User: How does this starting minibinder sit on its target, a NarL/FixJ family DNA-binding response regulator from Cytophagales?

Target: MSTIRIIIADDHQLFRNGLRALLLAQESVEIVGEAETGEALLNQLATTKADIILLDISLPDKSGLDILPLVREKYPDTKCIMLTMHEELQYVKESLKKGASGYLLKDTSENELREAIRGVYLGKRHFKNKISELLLEDMSGPGSPSPILSEREIEIVKMVAEGKITKEIADKLFISVRTVETHRSRIMKKLGAANASEMINAAYRRKLI

Starting design: MSQAEIDRALLRKMRGLFRLFREEYRRYREERRDSPDPEEDRRYYQALKARAARRQEEIYRELKRQ

Co-folded model of the target and the binder:
């Protein structure tokens, strides 16, 4: 059984002490670091391998939401679970967009925390109680066809490949710029792309355009 | 109680505290949804964090006395 290496990034020592005591009671977990700031977390990752970061949004120097994409880009094998007091759906959406593997409130149960850590380590995502809300807002509809991209998503990829900017796409499709950004984020995730060039290349390779 | 037992007991009590402060922040935001001010909202949130930290210390001291 592999030991899960965890870093806790939160600025409250008593909360970290409680998390450490809870997590160390598990046989398969090791706390390999703690950070009180975003800068300290990033410095520590340069010399310490971790499987999972428990990441607070409200760090004193930087938002955890600003740190998240930096960690995901530089340390793609390290997964991030947000552990925060923020319940607003906008934070859940932004965390998902920026590459978090899970989202938990600080008042989560011990069992849910253990489940999230284990599931994320095994490659799953943990956004329980929030996924249905995100799906309803996505408007992708029940019973989506088996194609990897919808017809709307393919239209957007074709316009990106033509060099249209987001505003031009929004104008053409009669939707908001924000809705286009949401579609682009979903398309990139479905194609495993990190930027527009990779998205276009992946779409051509899969003959979607 | 061992230190680990104290720490876990504190974490259990902190769950209720976090929920209460989250509910208070929600009510604050509801009252100002027509006139949002991100900087004032951040200051209010920081004040709630400070209150939570003080309550955490109080609970910790009570647990150490058991």
């Amino acid at each position: 059984m592999s030991t899960i290496r965890i870093i806790i990034a939160d600025d409250h020592q008593l909360f970290r002490n409680g998390l450490r005591a809870l997590l160390l009671a598990q046989e398969s977990v090791e706390i390999v670091g703690e950070a009180e700031t975003g800068e300290a977390l990033l410095n520590q990752l340069a010399t310490t391998k971790a499987d999972i970061i428990l990441l607070d949004i409200s760090l004193p120097d930087k938002s955890g939401l600003d740190i998240l994409p930096l960690v995901r880009e530089k340390y793609p094998d390290t997964k991030c679970i947000m552990l925060t007091m923020h319940e607003e759906l906008q934070y859940v959406k932004e965390s998902l967009k920026k590459g978090a593997s899970g989202y938990l409130l600080k008042d989560t149960s011990e069992n849910e925390l253990r489940e999230a850590i284990r599931g994320v380590y095994l490659g799953k995502r943990h956004f329980k109680n929030k996924i249905s809300e995100l799906l309803l807002e996505d408007m992708s509809g029940p019973g989506s066809p088996s194609p990897i991209l919808s017809e709307r998503e393919i239209e957007i990829v074709k316009m990106v490949a033509e060099g249209k900017i987001t505003k031009e796409i929004a104008d053409k499709l009669f939707i908001s710029v924000r809705t286009v950004e949401t579609h682009r984020s979903r398309i990139m995730k479905k194609l495993g792309a990190a930027n527009a060039s990779e998205m276009i290349n992946a779409a051509y390779r899969r003959k979607l355009i | 109680m061992s230190q680990a037992e104290i720490d876990r007991a504190l974490l259990r009590k902190m769950r209720g505290l976090f929920r209460l402060f989250r509910e208070e922040y929600r009510r604050y935001r509801e009252e100002r949804r027509d006139s949002p001010d991100p900087e004032e909202d951040r200051r209010y949130y920081q004040a709630l964090k400070a209150r939570a930290a003080r309550r955490q210390e109080e609970i910790y001291r009570e647990l150490k006395r058991q």

Reply: The 66-residue binder uses two helices. On helix 1, Leu11, Met14 and Phe18 gather around target Phe15, while arginines pair with target Glu87, Asp107 and Glu110. On helix 2, Tyr45 meets target His86, Lys49 pairs with target Asp11, and Tyr60 rests on target Leu14.

All structures and binding effects here are computed rather than measured. Residues belong to the binder unless marked as the target's.

User: What happens with Phe21Met and Ala53Gln?

Reply: The pair is predicted to be beneficial. Phe21 on helix 1 only grazes target Met85, as Ala53 on helix 2 does target His12. Flexible methionine and longer glutamine each settle against those partners. Either could account for the gain, and both carry forward into the running best.

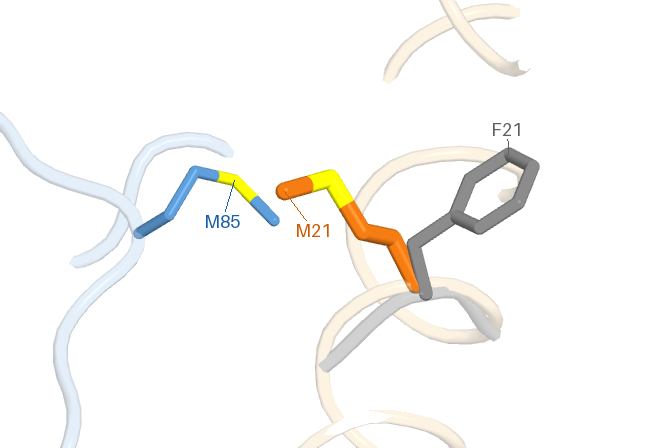
Phe21Met beside target Met85, with the old side chain gray, the new one orange and the target blue. Throughout, dashed lines are the polar contacts of just the one model drawn; the text goes by what most predictions agree on, which may be fewer bonds.

User: How about Asp7Tyr with Gln56Ala?

Reply: This mutant is predicted to be advantageous and becomes the running best. Tyr7, early in helix 1, keeps aspartate's contact with target Asn17 and adds a hydrogen bond to it. Ala56 on helix 2 gives up glutamine's hydrogen bond and close fit with target His12, but Met14 now reaches that histidine and Glu57 meets target Leu14. The smaller residue may let its neighbors approach.

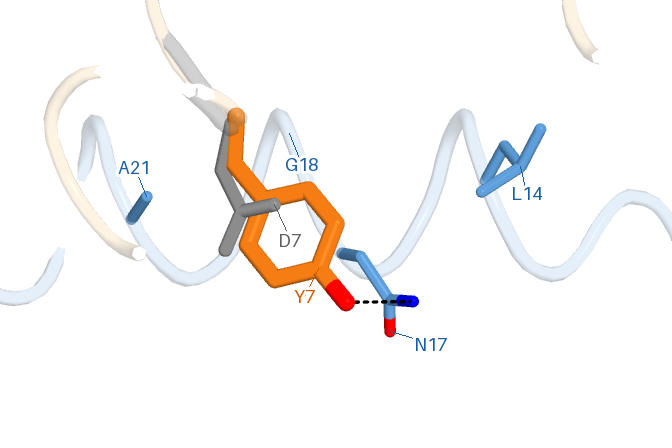
Asp7Tyr near target Asn17 and Ala21, with the old binder overlaid on the new pose.

User: And Leu11Asn with Lys49Arg?

Reply: Together they are predicted to be deleterious, so neither is kept. Leu11 lies against target Phe15, Gly18, Leu19 and Leu22, whereas polar asparagine retains only the glycine contact. Arg49 adds a salt bridge to target Asp56 but approaches the positive target Lys106. Lost hydrophobic packing, perhaps with that repulsion, seems to outweigh the new bridge.

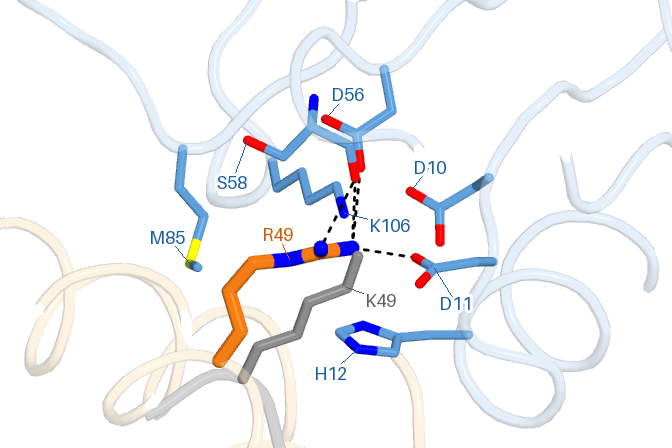
Lys49Arg among target Asp11, Asp56, Ser58 and Lys106.

User: What do Arg12Asn, Phe18Asp and Arg29His do?

Reply: They are predicted to be severely damaging and are dropped. No reliable bound arrangement emerges, so only the old contacts offer clues. Both arginines are peripheral, but Phe18 sits against target Phe15, Met85 and Lys106. Putting a charge in that largely nonpolar spot is a plausible cause.

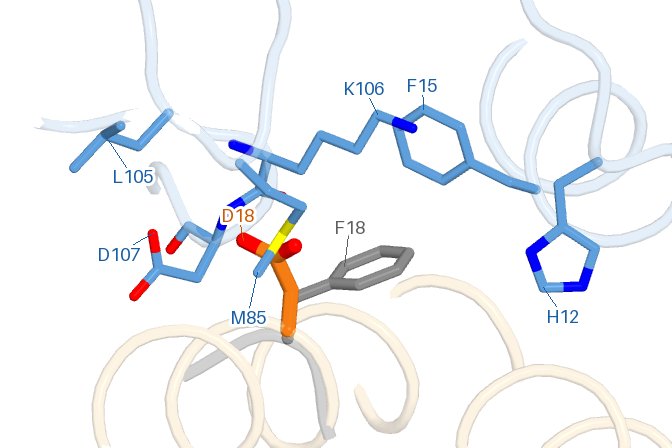
Phe18Asp overlaid on the earlier pose, near target Phe15, Met85 and Lys106.

User: How do Tyr45Phe, Ala52Thr and Glu57Ala fare?

Reply: These helix 2 mutations are predicted to be beneficial, and all join the running best. Phe45 lies on target Met85 and His86 as tyrosine does, suggesting the hydroxyl is dispensable. Position 52 makes no lasting contact either way. Ala57 largely withdraws from target Leu14, and removing a charge beside that leucine may help. Phe18 also gains contact with target Asp107.

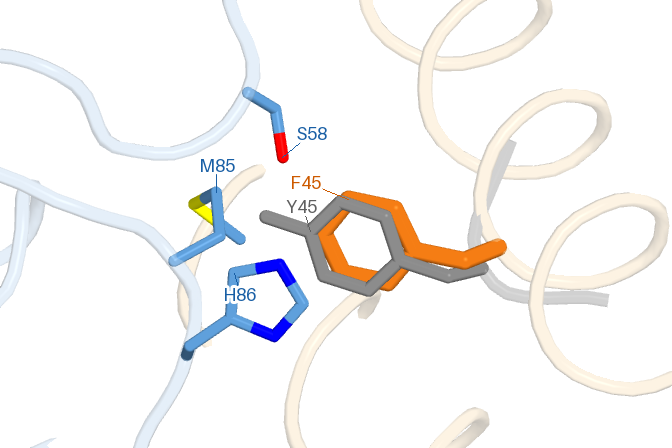
Tyr45Phe beside target Ser58, Met85 and His86.

User: What about Met14Val, Arg26Glu and Tyr60Phe?

Reply: The combination is predicted to be strongly deleterious, with no dependable placement on the target, and is discarded. In the running best, Met14 touches target His12 and Phe15, Arg26 pairs with target Glu87, and Tyr60 covers target Leu14. Valine may be too short, and Glu26 could turn attraction into repulsion, but their effects cannot be separated.

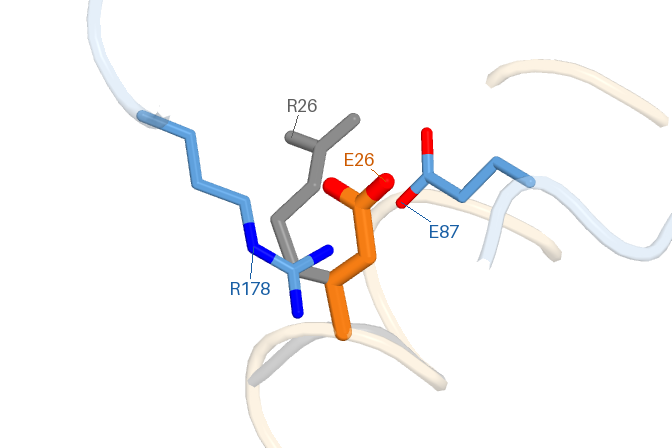
Arg26Glu overlaid on the earlier pose, near target Glu87 and Arg178.

User: Suppose the mutations are Phe18Tyr and Gln53Arg?

Reply: That mutant is predicted to be neutral, leaving the running best unchanged. Tyr18 preserves the ring's contacts and hydrogen-bonds to target His12. Arg53 stays on that histidine and adds a salt bridge to target Asp11, while Met14 loses the histidine. The extra polar bonds may merely repay the cost of shedding water.

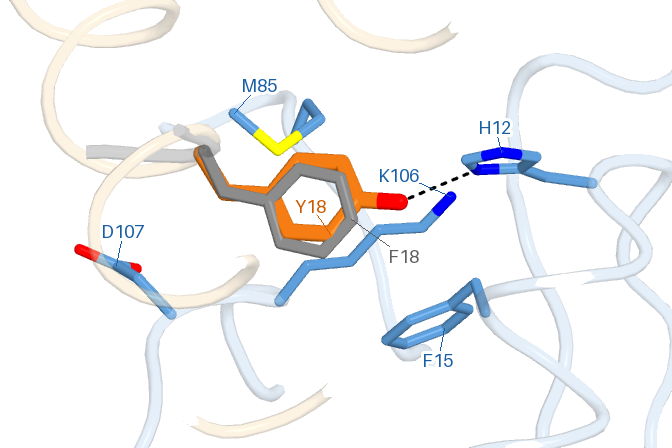
Phe18Tyr among target His12, Phe15, Met85 and Lys106.

User: What comes of Met14Phe with Ala56Phe?

Reply: They are predicted to be highly damaging, and neither stays. Phe14 fails to keep methionine's contacts with target His12 and Phe15, although Phe56 reaches the histidine that alanine only skims. Rigid rings probably fit poorly where a flexible chain and a small neighbor share the surface.

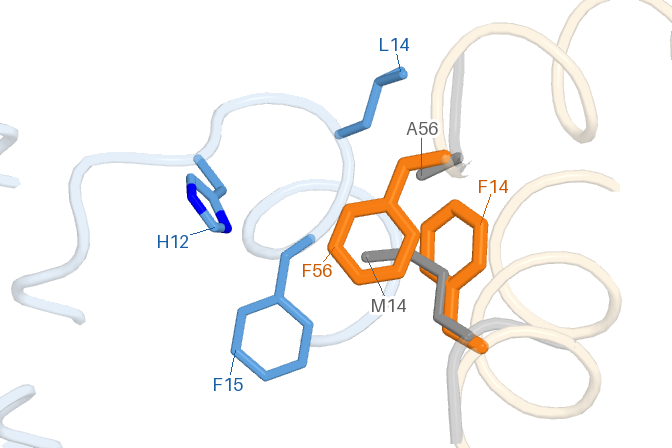
Met14Phe and Ala56Phe near target His12, Leu14 and Phe15.

User: And Leu11Ile with Arg19Lys?

Reply: This pair is predicted to be tolerated, with no gain to carry forward. Ile11 keeps target Phe15 and Gly18 but misses target Leu19 and Leu22. Lys19 touches target Asp107 without arginine's salt bridge. Apparently that bridge is expendable, and a somewhat different hydrophobic shape suffices at position 11.

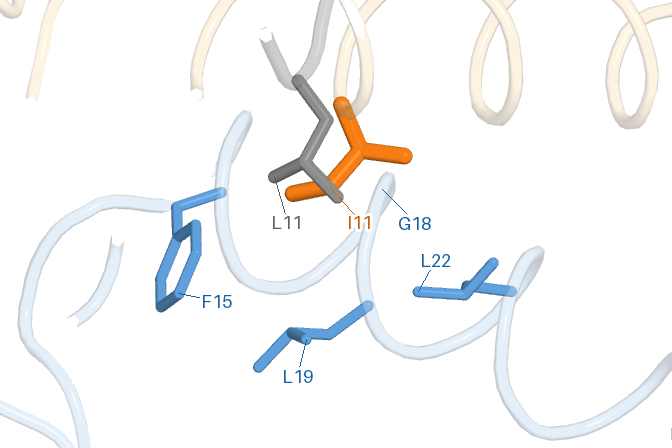
Leu11Ile beside target Phe15, Gly18, Leu19 and Leu22.

User: What is the effect of Tyr25Arg and Ala56Leu?

Reply: It is predicted to be severely deleterious, so the running best stands. Unlike the loosely placed tyrosine, Arg25 forms a salt bridge with target Glu88 and a hydrogen bond with target His86. Leu56 gains no firm contact, however, and Leu11, Met14 and Phe18 each lose some packing. Bulk at position 56 may disturb the central fit.

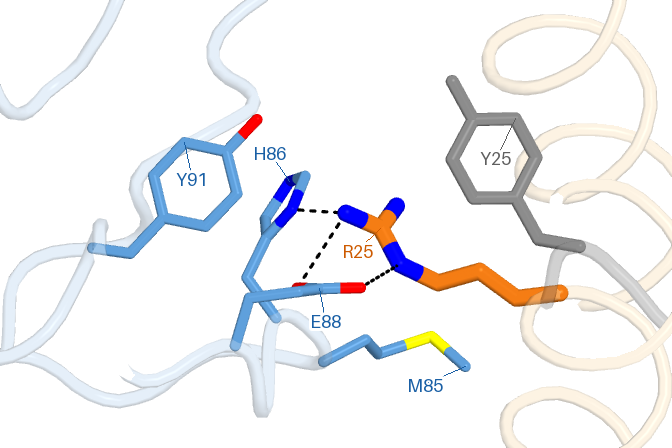
Tyr25Arg near target His86, Glu88 and Tyr91.

User: How does a mutant with Glu23Ile and Arg32His compare?

Reply: It is predicted to be neutral and is not adopted. Neither position engages the target consistently, before or after. The salt bridge between Arg29 and target Glu88 disappears, which suggests this outlying pair contributes little.

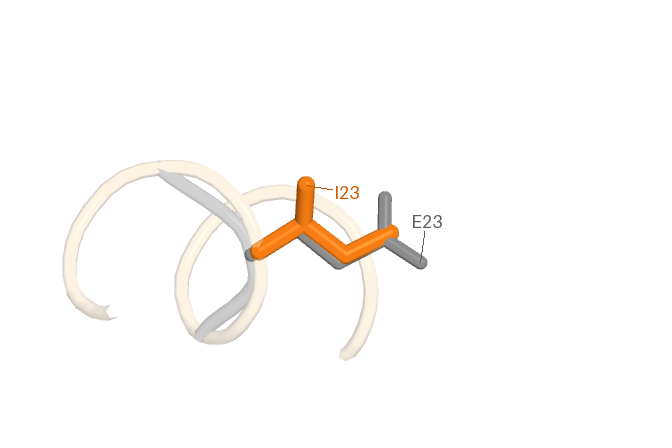
Glu23Ile with the old binder overlaid on the new pose and no target residue near enough to draw.

User: What about Arg15Lys, Arg26His and Ala56Met?

Reply: These are predicted to be very damaging and are left behind. Lys15 maintains contact with target Asp107, but His26 loses the salt bridge to target Glu87. Met56 presses on target His12 while Leu11, Met14 and Phe18 lose the same contacts as in the Leu56 mutant. Both the missing bridge and crowding could contribute.

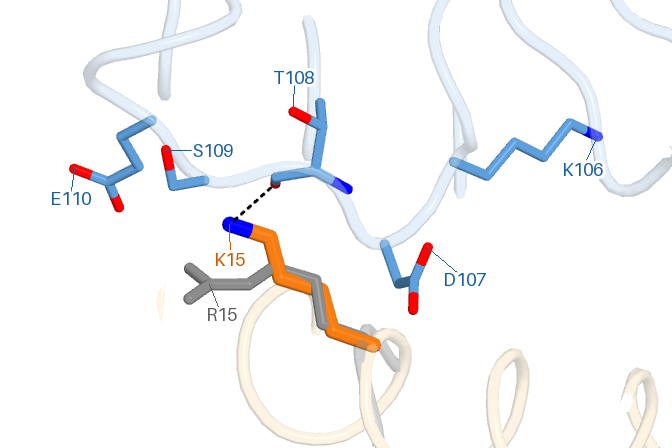
Arg15Lys beside target Asp107, Thr108 and Glu110.

User: And Leu11Asn paired with Arg22Met?

Reply: Predicted to be strongly deleterious, this mutant has no trustworthy bound structure and is set aside. Besides removing Leu11's hydrophobic side chain, it takes away the charge with which Arg22 bridges target Glu87 and Asp107. The earlier Asn11 mutant suffers less, hinting that Arg22 matters, though the other mutations differ too.

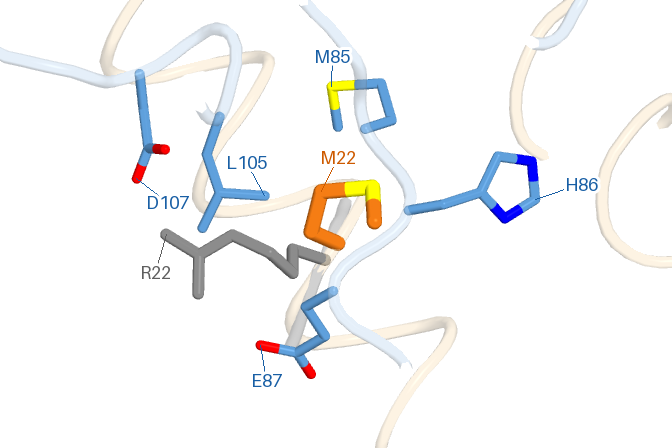
Arg22Met overlaid on the earlier pose, near target Glu87, Leu105 and Asp107.

User: What happens with Phe18Trp and Tyr25Ser?

Reply: The two are predicted to be severely damaging and are not retained. Trp18 holds target Phe15 and Lys106 but loses target Met85 and Asp107, and Ser25 gives up a faint contact with target Glu88. The binder shifts, with Met21 and Phe45 also leaving target Met85. Tryptophan may be too large for a site that accepts phenylalanine or tyrosine.

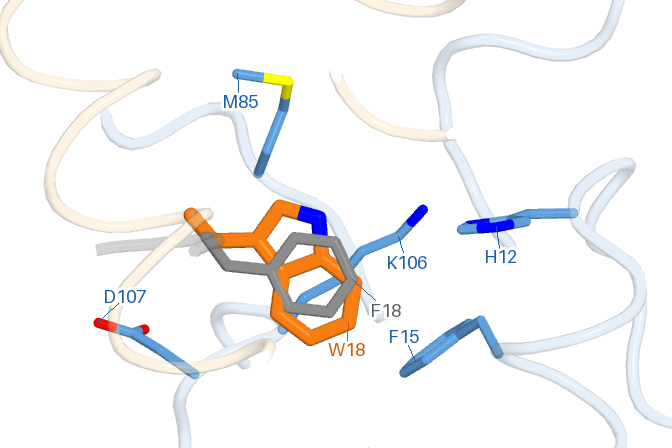
Phe18Trp among target Phe15, Met85, Lys106 and Asp107.

User: How do Tyr7Trp and Arg19Asn turn out?

Reply: They are predicted to be highly deleterious, so the running best holds. Trp7 spreads over target Leu14, Asn17 and Ala21 without tyrosine's hydrogen bond, and Asn19 loses the salt bridge to target Asp107. The binder moves, costing Arg8, Leu11 and Phe18 some packing. Since the Lys19 mutant tolerates losing that bridge, the bulky ring may be the likelier cause.

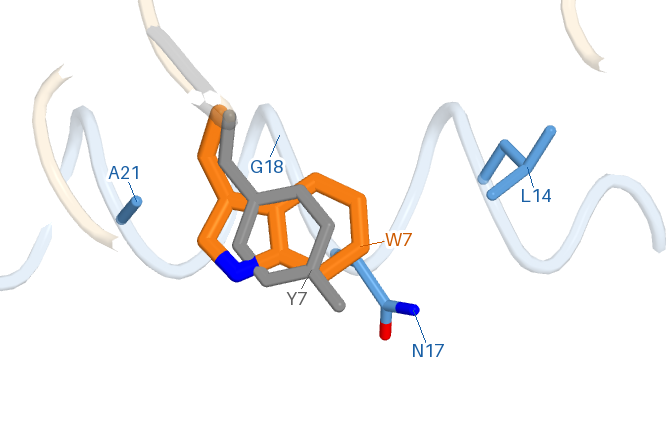
Tyr7Trp near target Leu14, Asn17 and Ala21, with the old binder overlaid on the new pose.

User: What about Leu11Phe with Ala57Trp?

Reply: This pair is predicted to be damaging and is not kept. Phe11 retains all of leucine's partners, Trp57 lies on target Leu14 where alanine hardly reaches, and Arg12 gains a salt bridge to target Glu110. These contacts do not explain the decline.

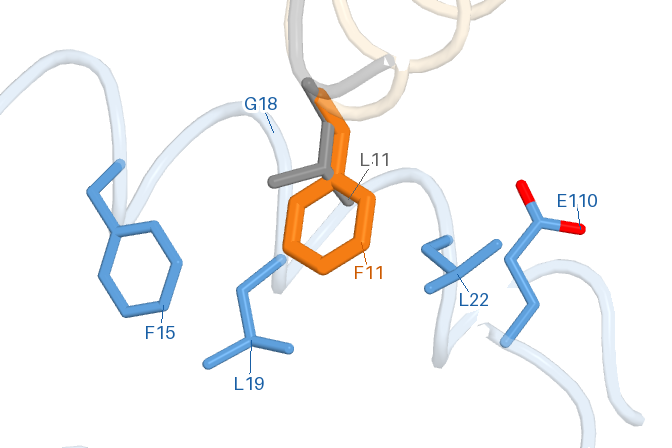
Leu11Phe beside target Phe15, Gly18, Leu19 and Leu22.

User: Which design comes out best overall?

Reply: The one carrying Asp7Tyr, Phe21Met, Tyr45Phe, Ala52Thr, Ala53Gln, Gln56Ala and Glu57Ala. Together these are predicted to be strongly advantageous over the start, and the interface is modelled with confidence.

Final design: MSQAEIYRALLRKMRGLFRLMREEYRRYREERRDSPDPEEDRRYFQALKARTQRRAAEIYRELKRQ

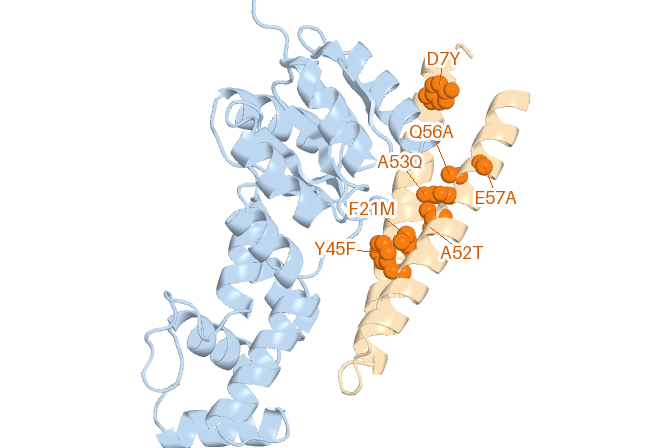
The final complex, with the target pale blue, the binder pale orange and side chains that differ from the start as orange spheres.

User: What does this target want from a binder?

Reply: Every mutant combines mutations, so individual preferences are inferences. The predictions favor a closely fitted hydrophobic stripe around target Phe15: leucine or isoleucine at binder position 11, flexible methionine at 14, and phenylalanine or tyrosine at 18. Met21 and Phe45 extend the packing over target Met85. Beside this, they favor positive Arg22 and Arg26 facing the acidic patch of target Glu87 and Asp107, Tyr7 hydrogen-bonding to target Asn17, a long polar residue at 53 against target His12, and small residues at 56 and 57.

They disfavor asparagine at 11, aspartate at 18, phenylalanine at 11 or 14, tryptophan at 7 or 18, bulk at 56, and loss of positive charge at 22 or 26. Extra salt bridges are not expected to compensate for disturbing the central packing.